# Editing a nanobody against a TIM barrel domain protein

The target is a xylose isomerase-like TIM barrel domain-containing protein from the PVC group of bacteria, and the binder is a 121-residue nanobody (VHH).

Target sequence: MSFCTAINCIDGRVQLPVIRYLQERWGTLYVDVVSEAGPVRSLSDSADSEARRSILRRVGTSIEAHRSRGVAVVAHADCAGNPVDDEQQRRELALSVDYIAESFPETPVLGLWVDAQSSVAEVCSRRGSLDTRG

Starting nanobody: QVQLQESGGGLVQAGGSLRLSCAASGTTFKIHVAGWYRQAPGKEREFVAAITLRGRTHYADSVKGRFTISRDNAKNTVYLQMNSLKPEDTAVYYCAVAIYDDDYGSSNVYWGQGTQVTVSS

The site centres on a target helix bearing R20, Q23, E24 and W26, and the stretch after it, from G27 through L29 to the strand residue Y30. The nanobody's CDR loops meet this surface, while its framework reaches target L29 and Y30 as well as M1, S2 and R67. Residues are numbered sequentially along each chain, without an antibody numbering scheme.

All structures here are computed, and every statement about binding is a prediction from them, not a measurement. Each variant is built on and compared with the incumbent, the best design up to that point.

## Y100E/V109I

With Y100E/V109I, the binder is predicted to bind far more weakly than the starting design, which remains the incumbent. In CDR3, Y100 lies against target L16 and R20 and hydrogen-bonds to R20, while V109 touches target L29 and Y30. The variant has no reliable placement on the target. Glutamate could in principle pair with arginine, but giving up the aromatic surface may cost more, and the bulkier isoleucine may also contribute.

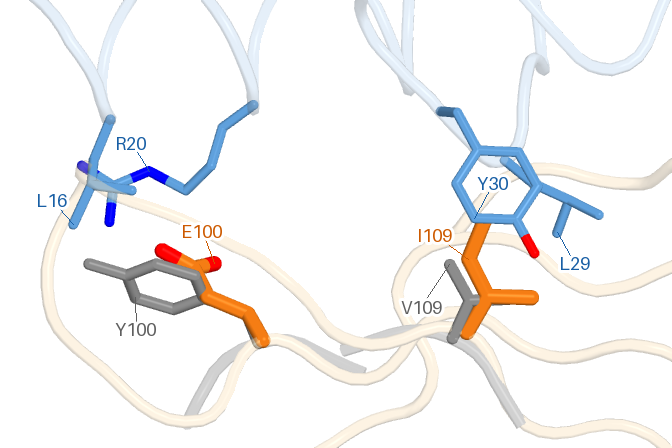
Y100E/V109I laid onto the incumbent's pose near target L16, R20, L29 and Y30, with old side chains gray, new ones orange and target residues blue. Throughout, dashed lines are the polar contacts of just the one model drawn; only those that persist from model to model count as bonds in the text.

## T52K/A98Y

Swapping in T52K/A98Y is expected to leave a much weaker binder. T52 in CDR2 touches and hydrogen-bonds to target E24, and A98 in CDR3 rests on target L29. Both replacements are much larger, and the model finds no convincing arrangement for the complex. Crowding could outweigh any attraction between lysine and E24.

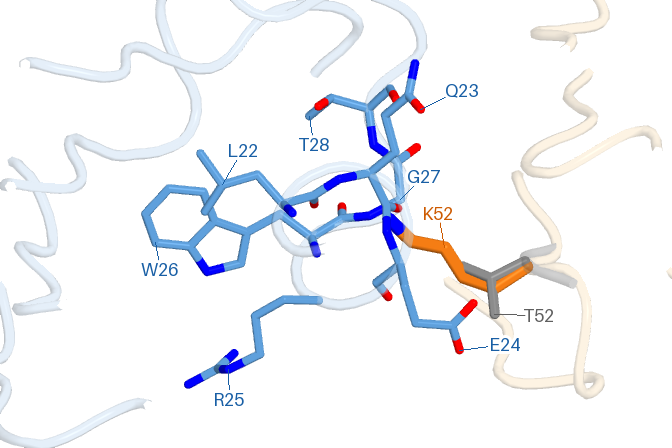
T52K laid onto the incumbent's pose, beside target residues L22 to T28.

## V33G/T52S

As long as V33G/T52S is included, the binder is predicted to fall far short of the incumbent. V33 in CDR1 nestles against target Q23, G27, T28 and L29, and glycine removes that side chain altogether. Serine keeps a hydroxyl for target E24 but lacks threonine's methyl group. No dependable pose emerges, so lost packing is a plausible but unconfirmed cause.

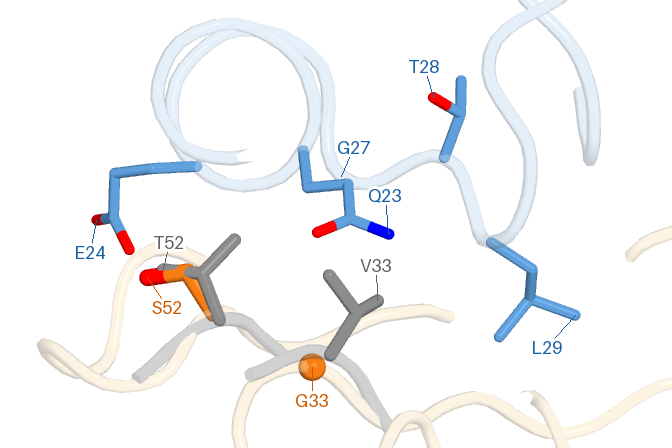
V33G/T52S laid onto the incumbent's pose, with target Q23, E24, G27, T28 and L29.

## G55R/A98L

Carrying G55R/A98L, the binder is predicted to attach more firmly, and this variant becomes the incumbent. Where A98 touched target L29, leucine reaches target Q23, perhaps covering the nonpolar stem of that side chain. Position 55 in CDR2 makes no lasting contact as either glycine or arginine.

The gain comes even though binder A96 loses its packing against target L29 and binder S107 its hydrogen bond to target Q23. Leucine offers the more visible explanation, but an indirect effect of R55 is possible.

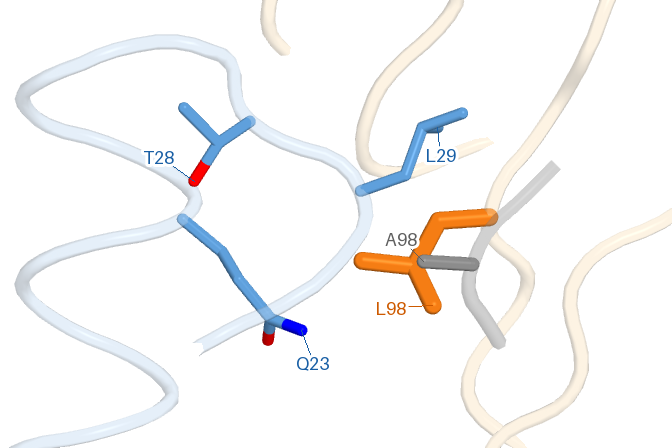
A98L beside target Q23, T28 and L29.

## L53V/L98V

Grafting L53V/L98V onto the incumbent leaves its predicted grip about the same, and the edits are not kept. Position 53 in CDR2 only grazes target E24 with either side chain. The shorter V98 trades target Q23 for L29, binder A96 regains L29, and binder H32 now touches Q23 and hydrogen-bonds to the backbone of target R20. These rearrangements may balance out.

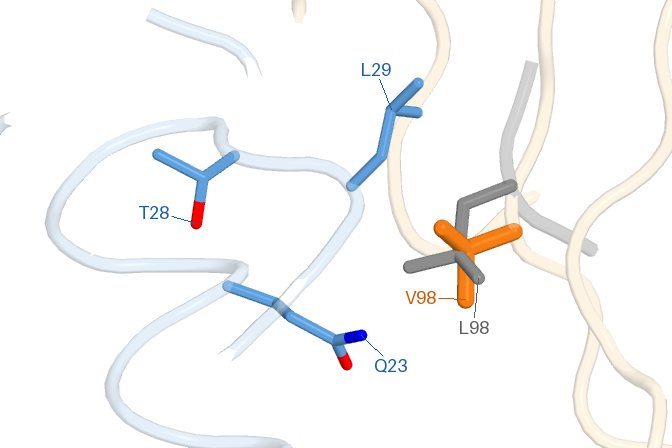
L98V beside target Q23, T28 and L29.

## T52I/L53Y

Engineered into the incumbent, T52I/L53Y sharply loosens predicted binding. Isoleucine is branched like threonine but has no hydroxyl to offer target E24, and tyrosine adds a large ring where L53 only skims that residue. The complex cannot be modelled with confidence. Placing a nonpolar group against a carboxylate is one likely cost.

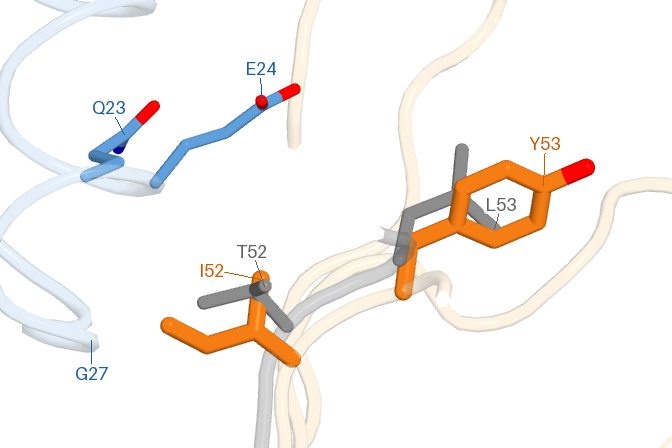
T52I/L53Y near target Q23, E24 and G27.

## T52S/R56Y

With T52S/R56Y, computed binding is weaker than the incumbent's. S52 preserves both the hydrogen bond and the packing with target E24. In CDR2, R56 lies against target R25 despite their shared positive charge, whereas Y56 touches E24 instead. Binder R54 also gains a backbone hydrogen bond with E24.

Removing a like-charge pair looks attractive, and these contacts do not readily explain the decline. The packing against R25 may be worth more than the repulsion costs.

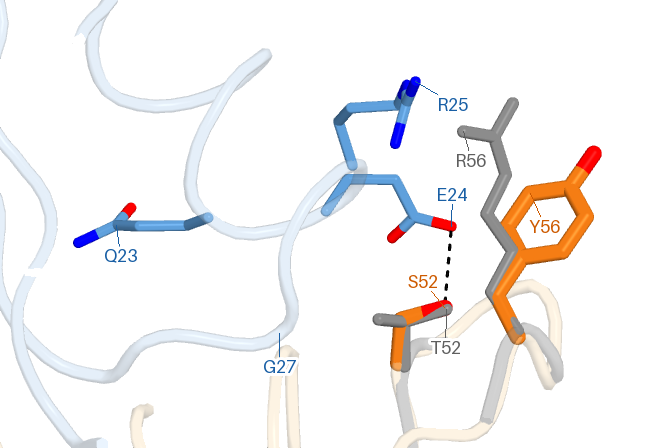
T52S/R56Y with target Q23, E24, R25 and G27.

## H32F/R54K

Swapping in H32F/R54K yields a stronger predicted binder and a new incumbent. H32 in CDR1 has no persistent contact in the previous incumbent, but F32 spreads across target R20, Q23 and E24. These polar residues have hydrocarbon stems that can suit a phenyl ring. K54 in CDR2 leans on E24 just as arginine did, and binder Y100 gains contact with Q23. The new packing points to F32, although the edits are not tested separately.

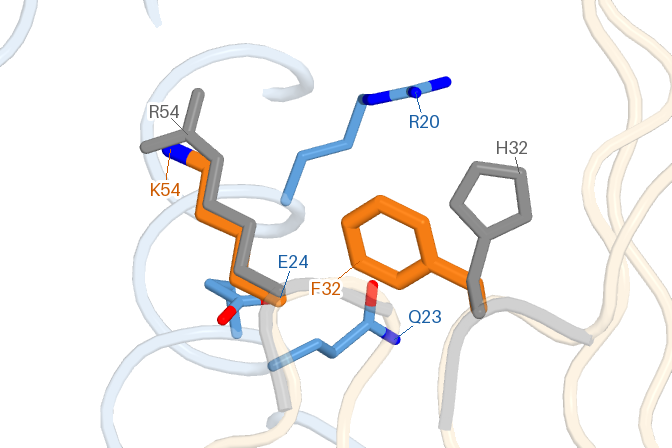
H32F/R54K with target R20, Q23 and E24.

## V33P/H58Y

With V33P/H58Y included, the binder is expected to underperform the incumbent by a wide margin. P33 keeps valine's contacts with target Q23 and G27. Y58 in CDR2 retains histidine's contact with target W26, reaches target R69 and hydrogen-bonds to the backbone of target R25. Binder L53 and K54 gain backbone hydrogen bonds with target E24.

Elsewhere, binder F32 leaves target R20 and Q23, and framework W111 loses its hydrogen bond to target Y30. The binder may be shifting toward its CDR2 side at the expense of more valuable contacts.

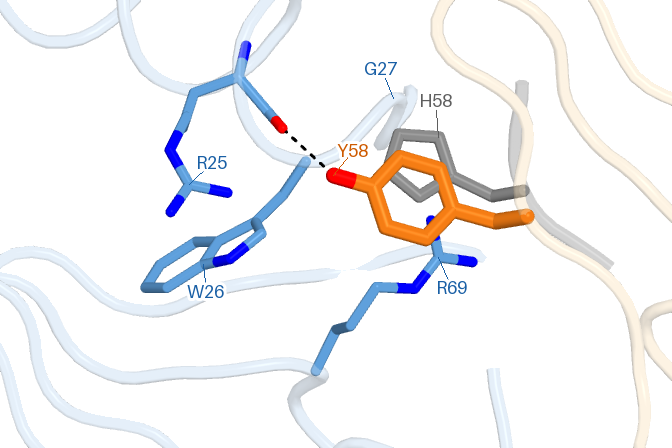
H58Y beside target R25, W26, G27 and R69.

## K54R/V109A

Carrying K54R/V109A, the binder is predicted to attach less firmly. Position 54 touches target E24 either way. V109 spans target L29 and Y30, while the smaller alanine reaches only Y30. Uncovering the hydrophobic L29 is a reasonable explanation, though the return to arginine may share the cost.

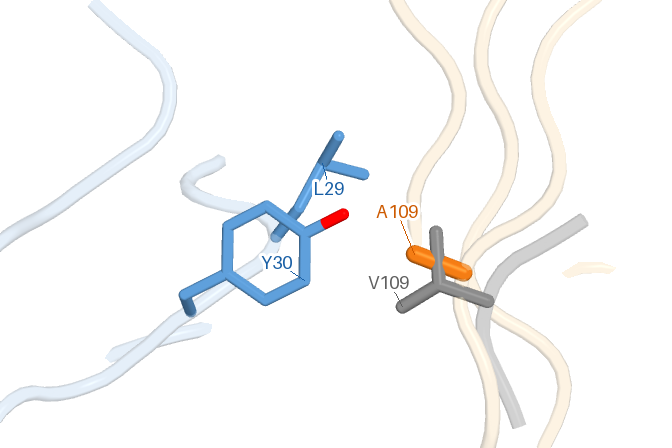
V109A beside target L29 and Y30.

## K54N/A96W

Grafting K54N/A96W onto the incumbent greatly loosens its modelled grip. Asparagine removes the positive charge next to target E24, and tryptophan puts the largest side chain where A96, at the base of CDR3, just brushes target L29. No trustworthy pose is found. The indole may simply not fit.

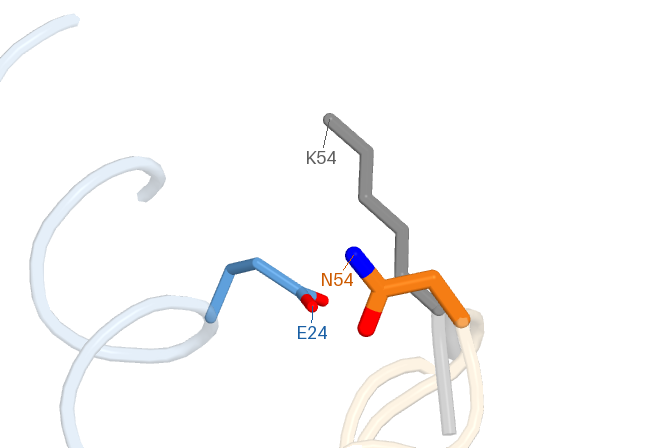
K54N laid onto the incumbent's pose, next to target E24.

## A34G/K54S

Engineered into the incumbent, A34G/K54S roughly preserves predicted binding and is not carried forward. Position 34 in CDR1 has no consistent target contact before or after. S54 replaces lysine's packing against target E24 with a hydrogen bond, which suggests that a positive charge is not essential here.

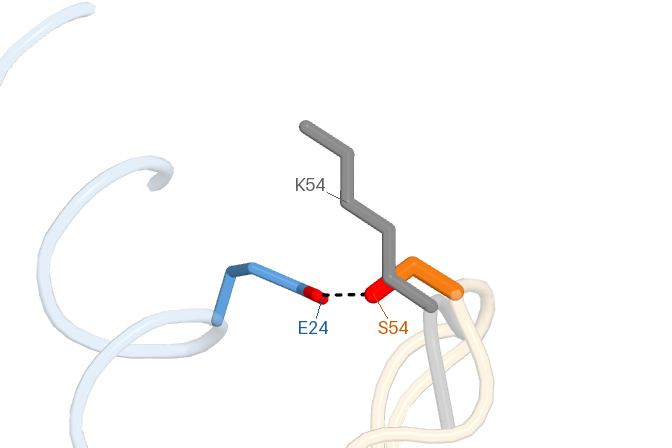
K54S next to target E24.

## K30P/S107Q

With K30P/S107Q, the binder is predicted to bind about as strongly as the incumbent, which stays in place. Binder position 30 in CDR1 remains out of steady contact. In CDR3, Q107 reaches far enough to hydrogen-bond to target Q23, which S107 no longer does. Such a bond may do little more than replace one with water.

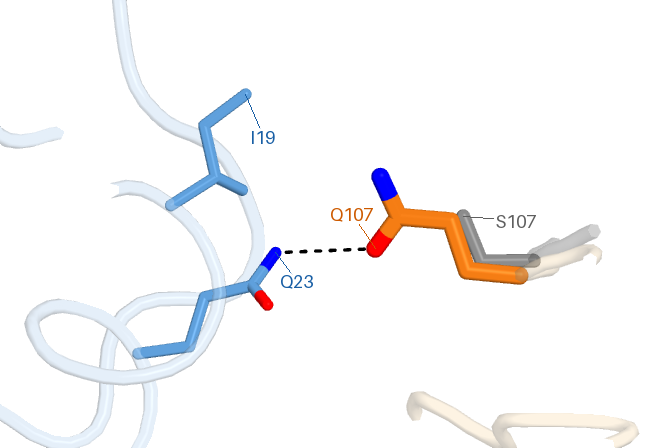
S107Q near target I19 and Q23.

## A34G/Y104E

Swapping in A34G/Y104E is expected to give a stronger binder, and both edits pass into the new incumbent. Neither position 34 nor position 104 in CDR3 holds a stable target contact before or after, so the contacts do not explain the gain. Since A34G brought no net benefit alongside K54S, E104 may be contributing, perhaps through loop shape or longer-range attraction to the site's arginines.

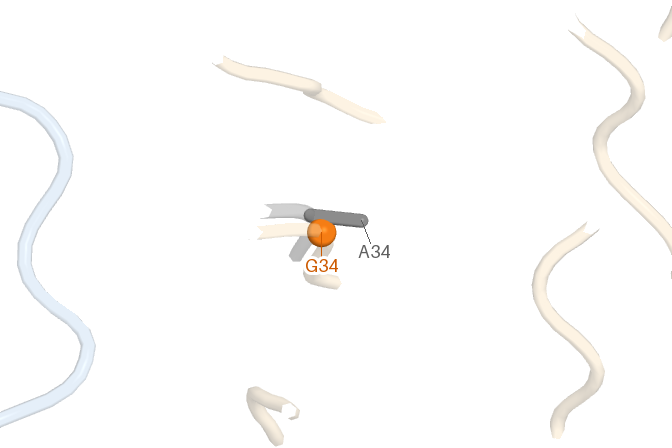
A34G, with no target residue close enough to be drawn.

## F32W/V109W

As long as F32W/V109W is included, the binder is predicted to trail the incumbent badly. F32 here rests on target Q23 and E24, while W32 moves to target R20, touching it and hydrogen-bonding to its backbone. W109 keeps valine's contacts with target L29 and Y30 and adds a hydrogen bond to the L29 backbone, but binder W111 loses its hold on L29. The larger rings seem to displace useful packing that the new bonds cannot replace.

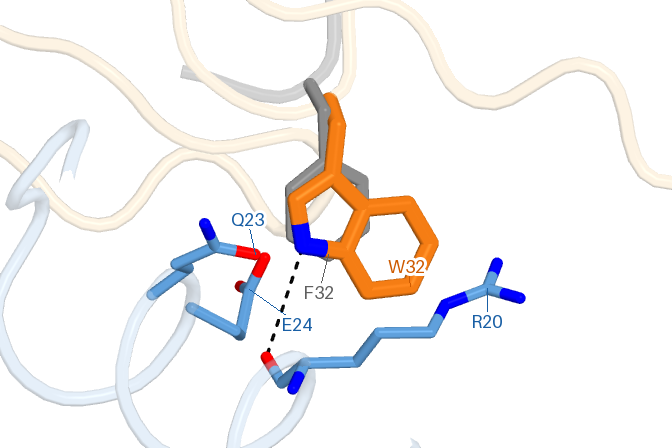
F32W beside target R20, Q23 and E24.

## Y59F/L98F

Carrying Y59F/L98F, the binder is computed to attach much less firmly. Position 59 in CDR2 has no regular target contact with or without its hydroxyl. F98 touches target Q23 as leucine did, but binder F32 loses Q23 and E24, and binder R56 loses target R25. New contacts from binder V33 to target L29, H58 to G27 and the K54 backbone to E24 evidently do not compensate. The rigid ring may be nudging the binder out of position.

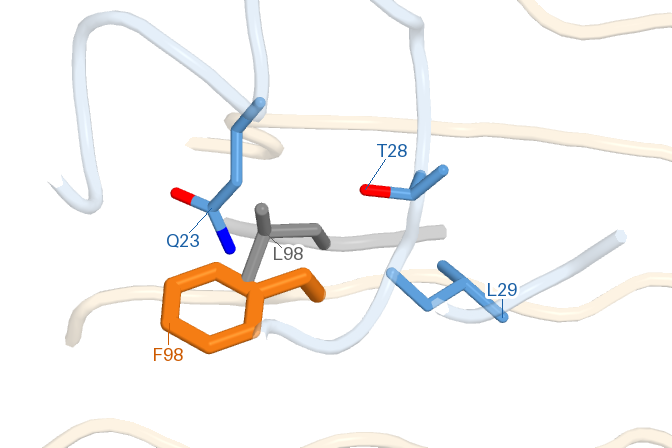
L98F beside target Q23, T28 and L29.

## L98F/Y100N

Grafting L98F/Y100N onto the incumbent severely weakens its predicted grip. Y100 by now covers target R20 and Q23 and hydrogen-bonds to Q23, whereas asparagine scarcely reaches R20. Binder D102 also loses its salt bridge to R20.

F98 again touches Q23, and again binder V33 gains target L29, binder H58 gains target G27 and binder F32 loses target E24. This repeated shift implicates F98, with the missing tyrosine probably adding to the cost.

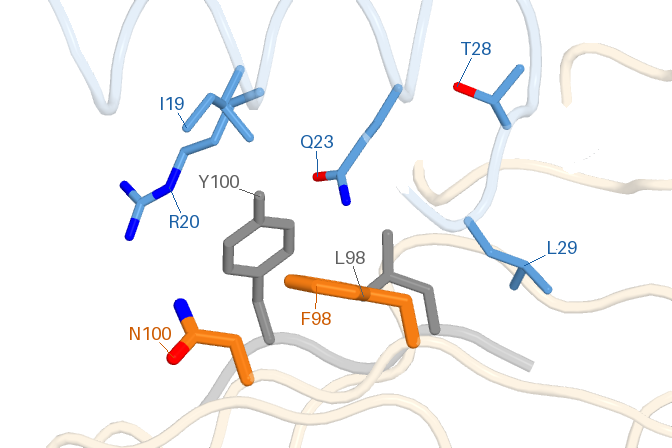
L98F/Y100N with target I19, R20, Q23, T28 and L29.

## H58I/V97P

Engineered into the incumbent, H58I/V97P greatly reduces predicted binding. Isoleucine removes the ring that lies against target W26. V97 makes only glancing contact with target L29, but proline removes a backbone NH and may distort the base of CDR3. The model settles on no credible pose, and either edit could be responsible.

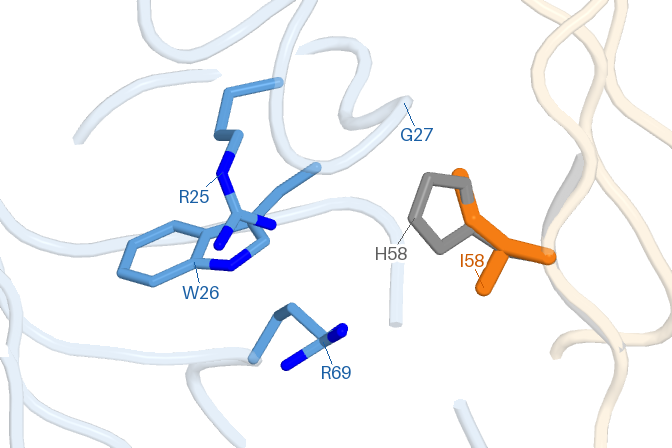
H58I laid onto the incumbent's pose, near target R25, W26, G27 and R69.

## The final design

The best design overall is the incumbent formed by A34G/Y104E. It carries H32F/A34G/R54K/G55R/A98L/Y104E relative to the start and is predicted to bind far better, with a confidently modelled interface.

Final nanobody: QVQLQESGGGLVQAGGSLRLSCAASGTTFKIFVGGWYRQAPGKEREFVAAITLKRRTHYADSVKGRFTISRDNAKNTVYLQMNSLKPEDTAVYYCAVLIYDDDEGSSNVYWGQGTQVTVSS

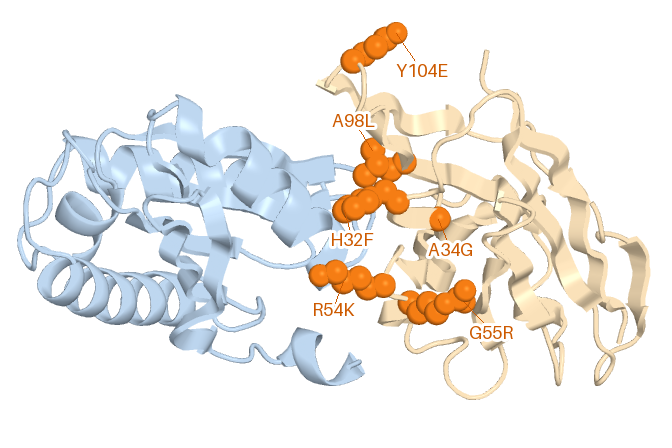
The whole final complex, with the target pale blue, the binder pale orange and the side chains that differ from the start as orange spheres.

## What this target wants from a binder

The predictions favor covering the target helix at R20, Q23 and E24 with well-fitted hydrophobic and aromatic side chains. On the binder, that means phenylalanine at 32, valine at 33, a medium aliphatic residue such as leucine or valine at 98, and tyrosine at 100. Target E24 is best served by the hydroxyl of binder T52, while position 54 appears to accept lysine or serine.

Around this centre, the favored design keeps binder V109 and W111 on target L29 and Y30, H58 on W26, and R56 on R25 despite the like charges. Framework Y37 meets target S2 and L29, and F47 meets M1. Salt bridges join binder D102, E44 and D61 to target R20, R67 and R133, respectively, though none of these acidic residues is itself edited. Binder G34, R55 and E104 accompany predicted gains without steady target contact.

The predictions disfavor variants with aromatic rings at 98, tryptophan at 32, 96 or 109, lysine or isoleucine at 52, or proline at 33 or 97. The same goes for shrinking V33 or V109 and replacing H58 or Y100. Because every edit is tested with a partner, these cautions are inferences, best supported where a pattern recurs, as at 98. Across the variants, the models reward preserving the packing on Q23, E24 and L29 more than adding hydrogen bonds.